# Designing a minibinder against a class 2 adenylate cyclase

The starting design is a 67-residue minibinder with three helices, modelled against a class 2 adenylate cyclase from Actinomycetes. Every structure here is predicted, and every outcome rests on a computed rating of the interface rather than a measurement.

Target sequence, possibly one domain of the protein: MDLVEIERKREIGTAEESVRRHLSEAGWHASGPVVETDDYYSRPDVDFMETVECLRIRRNGASAEVTYEPPTTAVTHSAGDVIAKRETNVALGDGQADAAGRLLAALGMVHLVTVAKRRTLYRHPHTPGLTVAIDVVDNVGIFAEVEVLRSEAADGRELLEEIERGLGLTGFPAVDLPYRDLAMARSVRAWPAGLHLLSTGRPSQPSVDLGEVHRMIADIRCTSPRSTEEPLASPPQEA

Starting binder: MQEFLNGMRSQLKGVDDPDEYILILFLLYKRFKRTKFSRRDRRYLMREFRKALRRYERLMRERRRRQ

Modelled complex:
């Protein structure tokens, strides 16, 4: 069965308890909370945050798994296309999560960030294939994530928007970046000098390439339409 | 292209720490560069990135004034 996974994450912050109450009053049934601790890695020679790959070890209570996700983005597909993710998941036995981490380290993988969250899943008995997760993510924030499984993406988007509206979520800011990326970006709040290292050329984190940030800035400035002056039509000249 | 633009605006909205802002912008720019867009859409999105960069520059100036 080929299902499309349509999801949207919104930062709900201090509204957590009111959102949980609304879910319960609307008949959604909670399971959890469970603590998920994700350790994200990259190759030493390939920045997975740049390629948008994922290599992680997830610990969920006694359960653990290693996951690799190749590059796949929703924005690379035209409207109407089904987005297929080709994930490789390996379930780990009891106590093997630390051993898997040691294996990755021995192979030279670079640890990027740990994301720890407490996740509560809500399901409604009358709407199979729909879940709402309330995530309290350490050092990142508090989020609601609506996920819809459908045979077509357009159907899923409409249903997702309907659910968000019915739960009062549309007023919260949508967040497209994954928790890994947010954790990396928000970790600068914990540095004593913030991103002062960008101005000195030192990296603020092992996985952040300050030279690439500077190249991005230059690239954006260089492609300004004003620099081409094409929109200015020349008036007739007397010469 | 509209989904990328809406997500970009949402993720940058309300971010007032210039260090956090530029890192989010950087991550969004990396996603943009790996995404296939029409020539017209790329021009539109580059204009939006320039607007976002100008906001970053304002945030940096405000921080310098406050020390």

The binder's second helix runs across the site. Its Leu23, Ile24 and Leu27 meet a patch around the target's Leu177 and Ala185, while its Ile22, Phe26 and Tyr29 lie against the target helix bearing Met216 and Ile220. The binder's third helix also covers Ile220, and its first helix reaches the target loop around Val175. Salt bridges link binder Glu3 to Arg157, Glu20 to Arg186 and Arg189, Lys30 to Asp47, and Glu57 to Arg221.

A script picks the substitutions, which are always in the binder. Each candidate is built on the current lead, the best design so far, and compared with it.

1. With Ser10→Glu, Glu20→Leu and Tyr29→Val, the candidate is predicted to bind more weakly. It has no reliable pose, so only the old contacts offer clues. Leucine cannot replace Glu20's salt bridges to the target's Arg186 and Arg189, and valine lacks the ring and hydroxyl with which Tyr29 covers Met216 and Ile220 and hydrogen-bonds to Asp219. Ser10 only grazes the target. Either loss could matter, and the starting design remains the current lead.

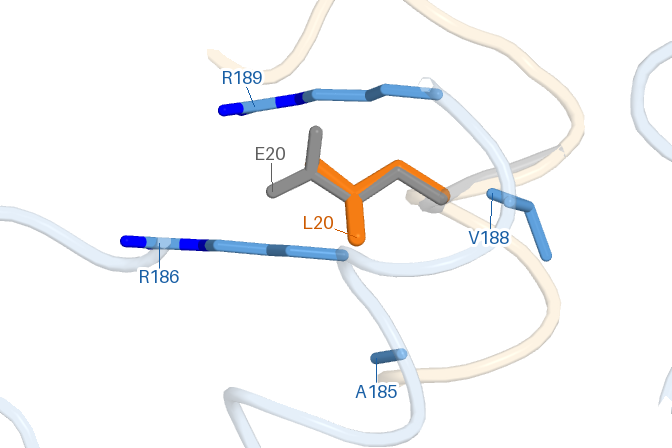
Glu20→Leu near target Arg186 and Arg189, with the variant laid onto the earlier pose; in close-ups the old side chain is gray, the new one orange and the target's residues blue. Each close-up shows one of several predicted models, with close polar atoms joined by dashes; the text counts only contacts that most of the models share.

2. Asp17→Glu, Ile24→Leu and Glu57→Asp together raise predicted affinity sharply. Yet each position keeps its role: loop residue 17 brushes the target's Arg189, residue 24 rests on Ala185, and residue 57 pairs with Arg221. Binder Gln11 even loses its hold on target Leu177. Leucine generally suits a helix better than isoleucine, which may help, but the contacts do not explain the gain. All three substitutions are carried forward.

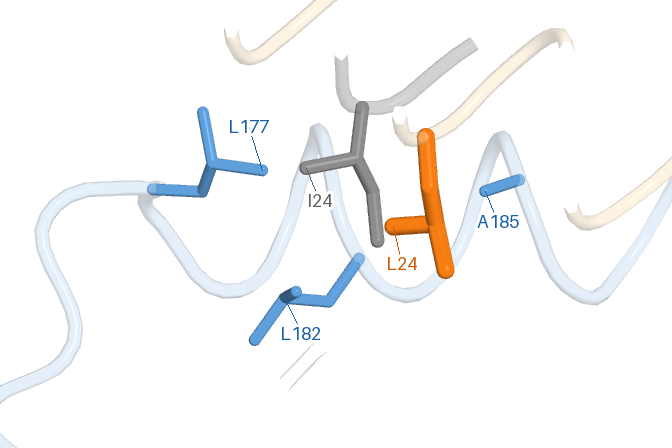
Ile24→Leu beside target Leu177, Leu182 and Ala185.

3. Glu3→Phe with Arg43→Lys ranks about level with the current lead. In the first helix, Glu3 now pairs with the target's Arg10 and touches Gly80, whereas phenylalanine lies against target Arg8. Binder Gln11 regains contact with Leu177, and neither residue at position 43 holds steadily to the target. The Glu3 salt bridge appears replaceable, but neither substitution is kept.

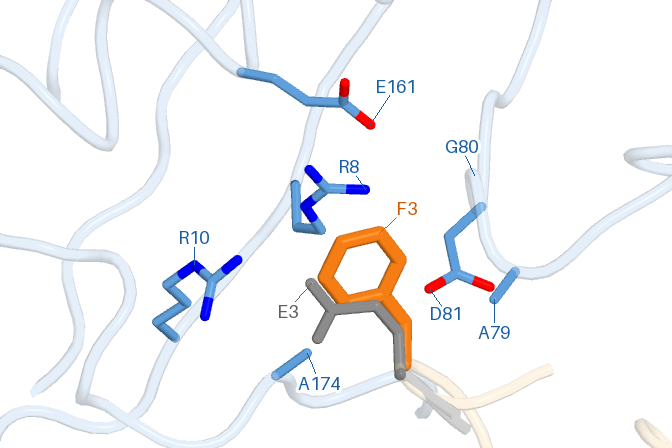
Glu3→Phe near target Arg8, Arg10 and Gly80.

4. Predicted affinity falls steeply with Leu23→Gly and Tyr29→Met, and no dependable pose emerges. Leu23 sits against the target's Met184, Ala185 and Val208. Glycine removes that hydrophobic side chain and tends to loosen a helix, while methionine gives up Tyr29's ring and its hydrogen bond to target Asp219. Both are plausible causes, and the pair is dropped.

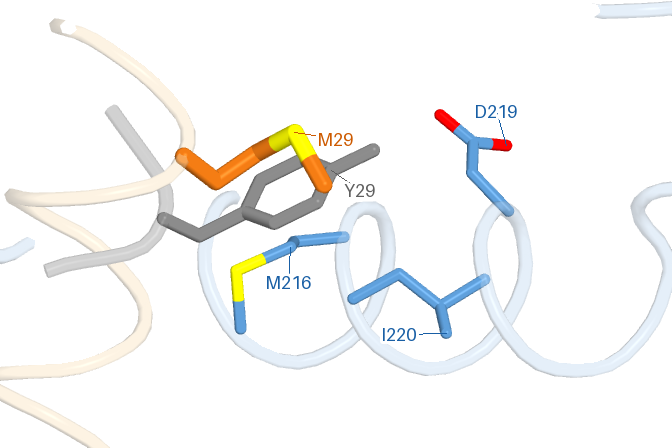
Tyr29→Met beside target Met216, Asp219 and Ile220.

5. Gly7→Trp, on its own, ranks far lower. Gly7, in the first helix, just skims the target's Pro173 and Ala174. The model cannot place the variant with confidence, which suggests that a large, rigid ring does not fit between this helix and the target loop. Glycine stays.

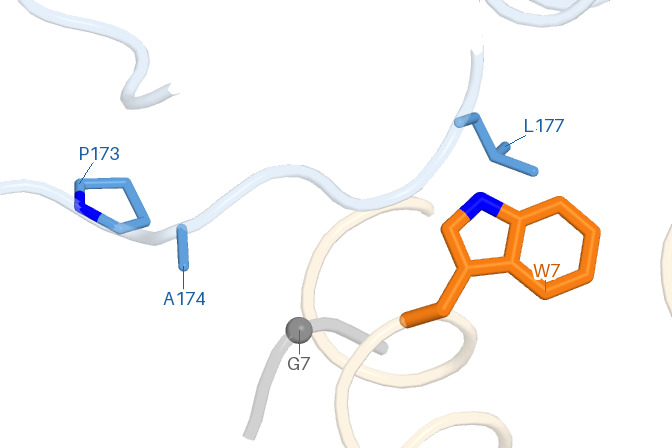
Gly7→Trp next to target Pro173, Ala174 and Leu177.

6. The pair Glu3→Leu and Gly7→Leu is far inferior by the score, again without a trustworthy pose. Leucine at position 3 cannot form the salt bridge to target Arg10, but candidate 3 loses that bridge at no net cost. Suspicion therefore leans toward hydrophobic bulk at position 7, though this candidate does not isolate it. Both are discarded.

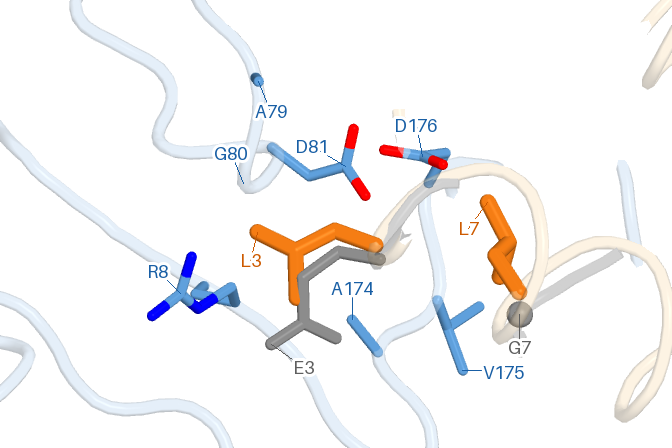
Glu3→Leu and Gly7→Leu near target Arg8, Gly80, Ala174 and Asp176, with the variant laid onto the earlier pose.

7. A candidate carrying Glu20→Asp and Leu25→Trp is predicted to bind much more weakly, and its placement is uncertain. Aspartate keeps the charge but may be too short to reach the target's Arg186 and Arg189 well. Leu25 has only a glancing contact with target Met216, and tryptophan there could crowd the interface or the binder's own fold. The current lead is unchanged.

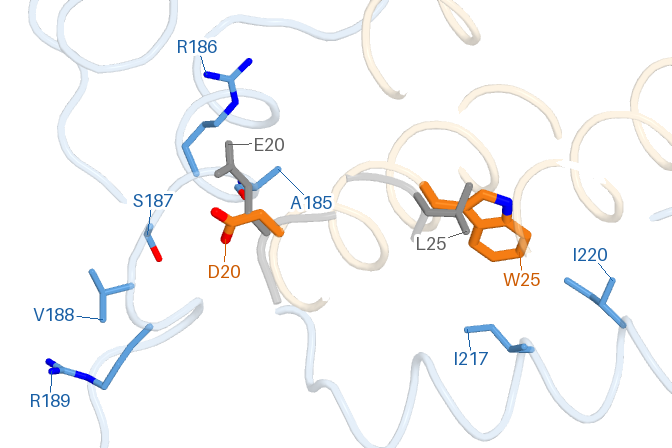
Glu20→Asp and Leu25→Trp, with target Arg186, Arg189, Ile217 and Ile220.

8. Glu20→Pro alone brings a large fall in predicted affinity. The salt bridges to target Arg186 and Arg189 disappear, and the proline touches Trp191 instead, as does binder Leu23. Binder Asp19 also slips off Val188. Position 20 clearly matters in the model, although proline may hurt by distorting the second helix as well as by removing the charge. Glutamate is retained.

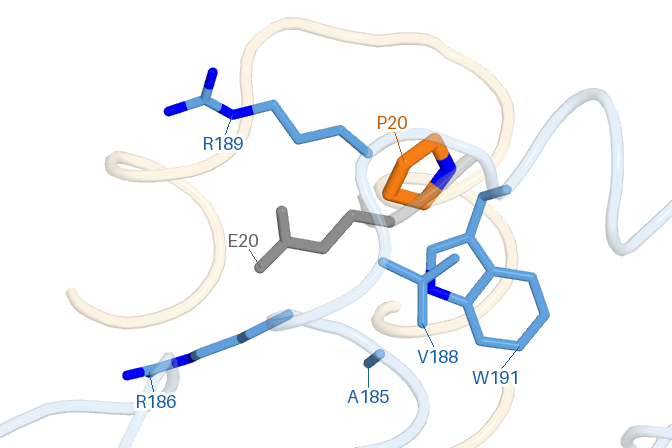
Glu20→Pro among target Arg186, Arg189 and Trp191.

9. Leu27→Phe ranks higher. In the middle of the second helix, leucine contacts the target's Met49, Leu177 and Asp181. Phenylalanine keeps these partners and also reaches Met184, so the broader ring probably fills this largely hydrophobic patch more completely. As the only substitution, it earns the credit and joins the current lead.

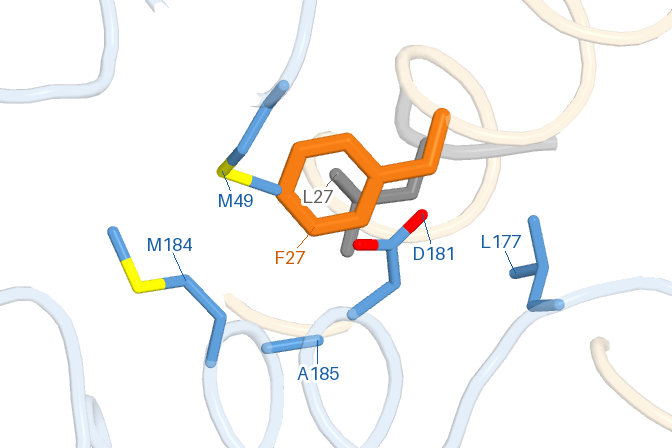
Leu27→Phe among target Met49, Leu177, Asp181 and Met184.

10. Combining Gly7→Met with Met46→Trp gives a design that ranks much lower. The pose shifts, and Met7 only brushes the target's Asp176. In the third helix, Trp46 keeps target Ile220 but trades Thr223 for Asp219. New contacts form with target Leu195, while binder Glu3 loses its salt bridge and binder Ser10 leaves Pro173. Added bulk at either position may push the binder into a poorer fit, and neither is adopted.

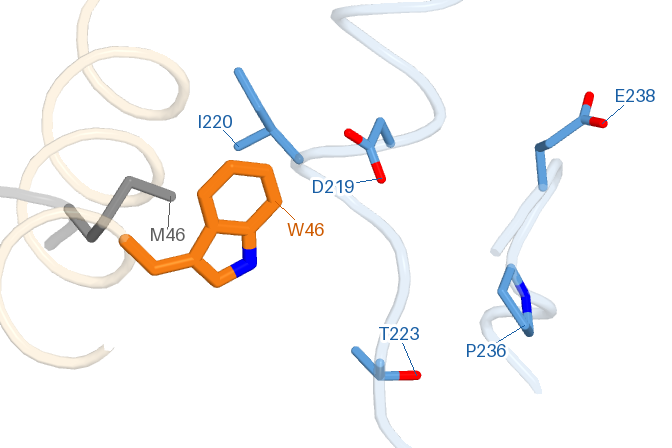
Met46→Trp beside target Asp219, Ile220 and Thr223.

11. With Gly7→Asn and Arg34→Ser, predicted affinity rises. The pose shifts and Asn7 settles against the target's Asp176, while binder Ser10 and Gln11 gain hydrogen bonds to the backbone of Ala174 and Leu177. Ser34 gives up arginine's salt bridge and hydrogen bond to target Glu50, and binder Glu3 and Lys30 lose salt bridges too, though Lys30 gains contact with target Met49. A modest polar side chain may suit position 7 where larger hydrophobic ones do not, but the shorter residue 34 could also let the binder reseat. Both enter the current lead.

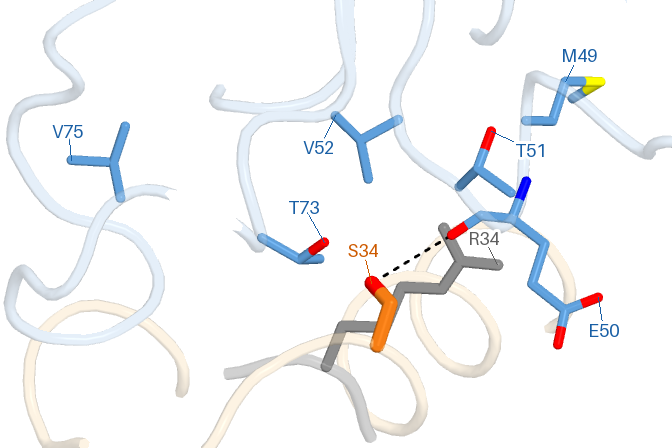
Arg34→Ser near target Glu50, Val52 and Thr73.

12. Gln2→Met, Leu28→Val and Arg55→Glu leave predicted affinity essentially unchanged. Positions 2 and 55 have no lasting target contact before or after. The shorter Val28 draws back from the target's Leu177, and binder Glu20 loses its touch on Ala185, so these contacts seem to count for little. The set is not kept.

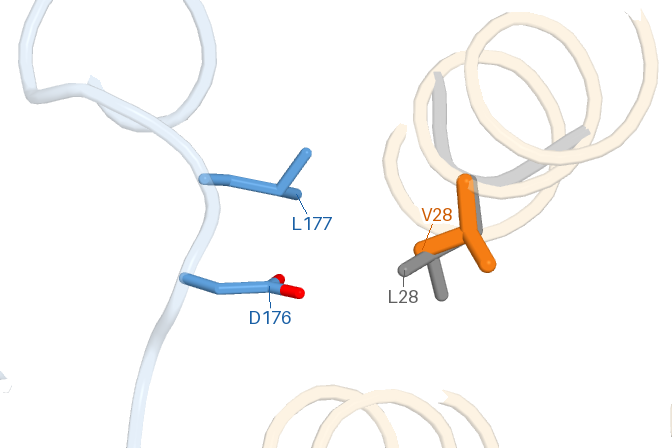
Leu28→Val beside target Asp176 and Leu177.

13. The trio Ile22→Tyr, Met46→Val and Arg50→Tyr is predicted to bind far more weakly, with no convincing pose. All three face the same stretch of target: Ile22 contacts Met216 and Ile217, Met46 and Arg50 lie on Ile220 and Thr223, and Arg50 also hydrogen-bonds to Thr223. Adding rings while shortening residue 46 probably spoils this fit, though no single cause can be picked out. None is carried forward.

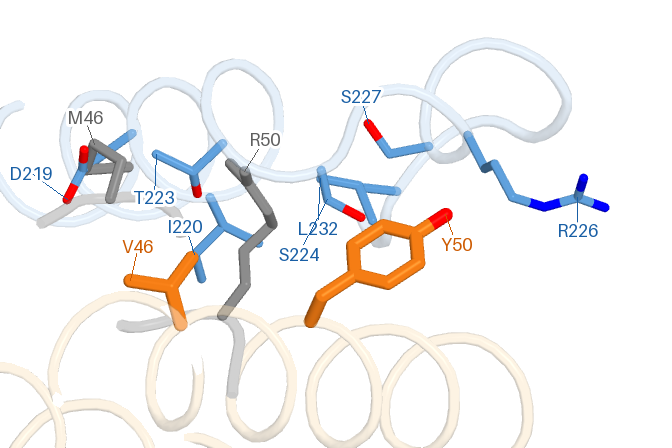
Arg50→Tyr and Met46→Val near target Ile220, Thr223 and Ser224.

14. Phe4→Asp, Tyr56→Gln and Arg63→Trp make the design inferior by the score. Asp4 gains contact with the target's Ser78 and a hydrogen bond to the Ala79 backbone, and residue 56 stays only lightly against Leu198. Binder Met60 picks up target His196, but Arg63 and Gln67 both lose their hydrogen bonds to it, and Gln11 loses its packing on Leu177. These losses may outweigh the gains, and the current lead stands.

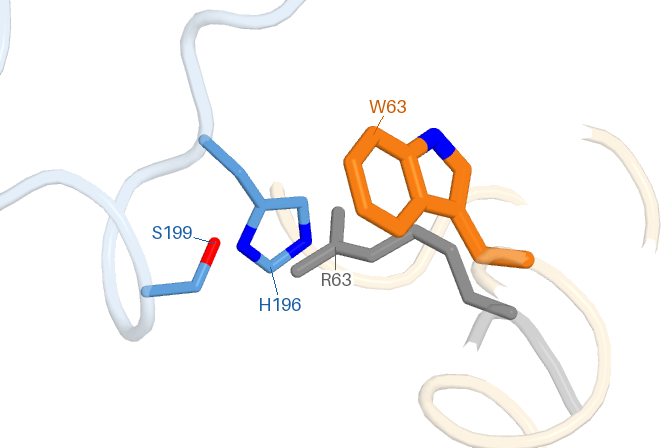
Arg63→Trp beside target His196 and Ser199.

15. Glu20→Ala, Ile22→Met and Phe49→Val rank far below the current lead, and the pose is unresolved. Alanine cannot pair with the target's Arg186 and Arg189, methionine changes the shape presented to Met216 and Ile217, and valine offers Ile220 less surface than the ring does. The result fits a need for glutamate at position 20, but the other two may contribute. All are set aside.

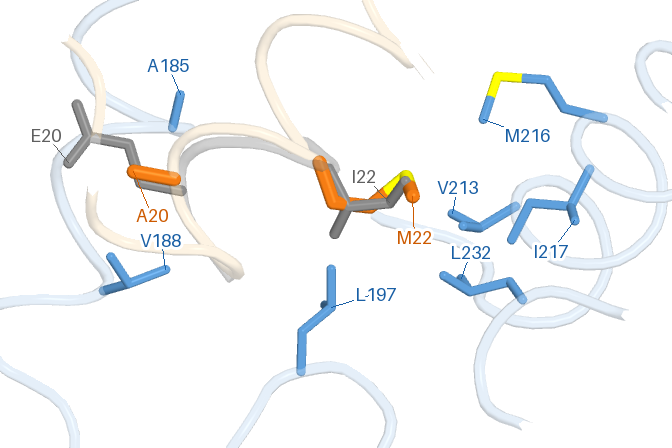
Ile22→Met and Glu20→Ala, with target Ala185, Val188, Met216 and Ile217.

16. Arg39→Lys, Arg50→His and Tyr56→Arg produce a near tie by the score. Residue 39 makes no steady target contact either way. His50 keeps the target's Ile220 but loses Pro225 and the hydrogen bonds to Thr223, and Arg56 puts a positive charge near target Arg221. The contacts look poorer than the outcome, suggesting that those hydrogen bonds are dispensable. The current lead is kept.

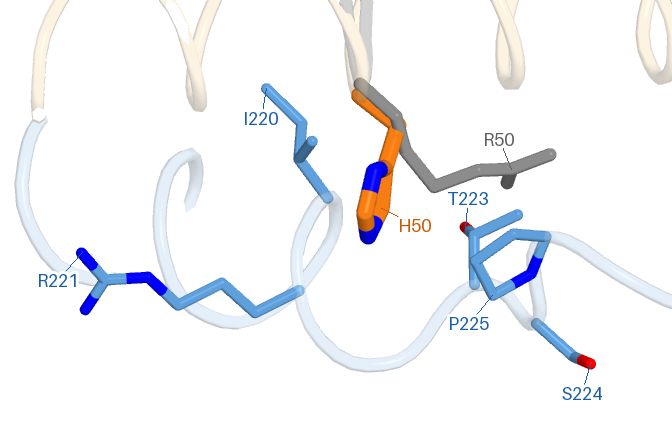
Arg50→His near target Ile220, Thr223 and Pro225.

17. Phe4→Trp makes no appreciable difference to predicted affinity. Neither ring engages the target consistently from this spot on the first helix, so the extra surface probably has nothing to meet. Phenylalanine stays.

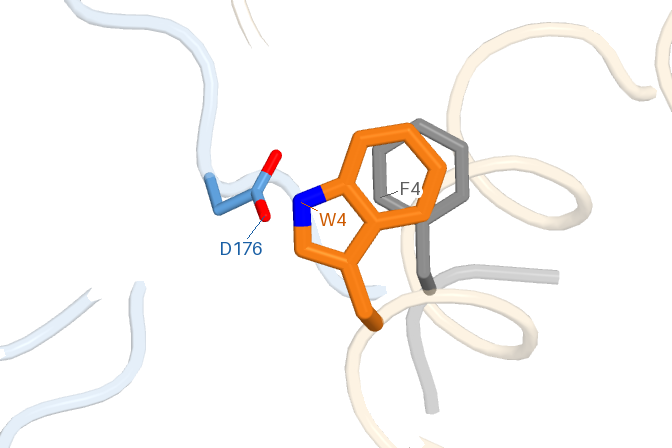
Phe4→Trp with target Asp176.

The best design overall is candidate 11, which carries Gly7→Asn, Asp17→Glu, Ile24→Leu, Leu27→Phe, Arg34→Ser and Glu57→Asp. It ranks far higher than the start, and its interface is predicted with confidence.

Final binder: MQEFLNNMRSQLKGVDEPDEYILLLFFLYKRFKSTKFSRRDRRYLMREFRKALRRYDRLMRERRRRQ

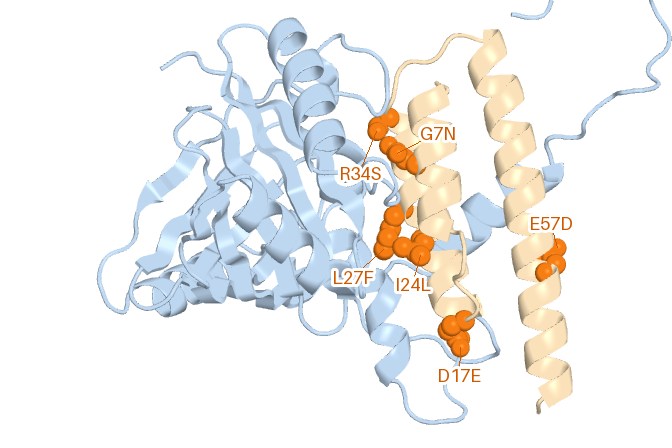
The whole final complex, with the target pale blue, the binder pale orange and the side chains that differ from the start as orange spheres.

The predictions favor a binder whose second helix presents a continuous hydrophobic face to this target. Phenylalanine at position 27, reaching the target's Met49, Leu177 and Met184, is the one improvement shown in isolation. Around it, the favored design has Leu23 and Leu24 on target Ala185, and Ile22, Phe26 and Tyr29 on Met216. Binder Met46, Phe49 and Leu53 cover target Ile220 from the third helix. For most of these, the support comes from modelled contacts or combined substitutions.

At the edges, the predictions favor glutamate at position 20 facing target Arg186 and Arg189, since every candidate that replaces it ranks lower. The best design also keeps an acid at 57 for target Arg221 and Arg63 beside target His196. Position 7 appears to need a small or modest polar residue, with asparagine doing well in company with Ser34. The things to avoid are bulky hydrophobic side chains at 7, proline at 20 and, less certainly, shrinking the side chains at 23, 29 and 49.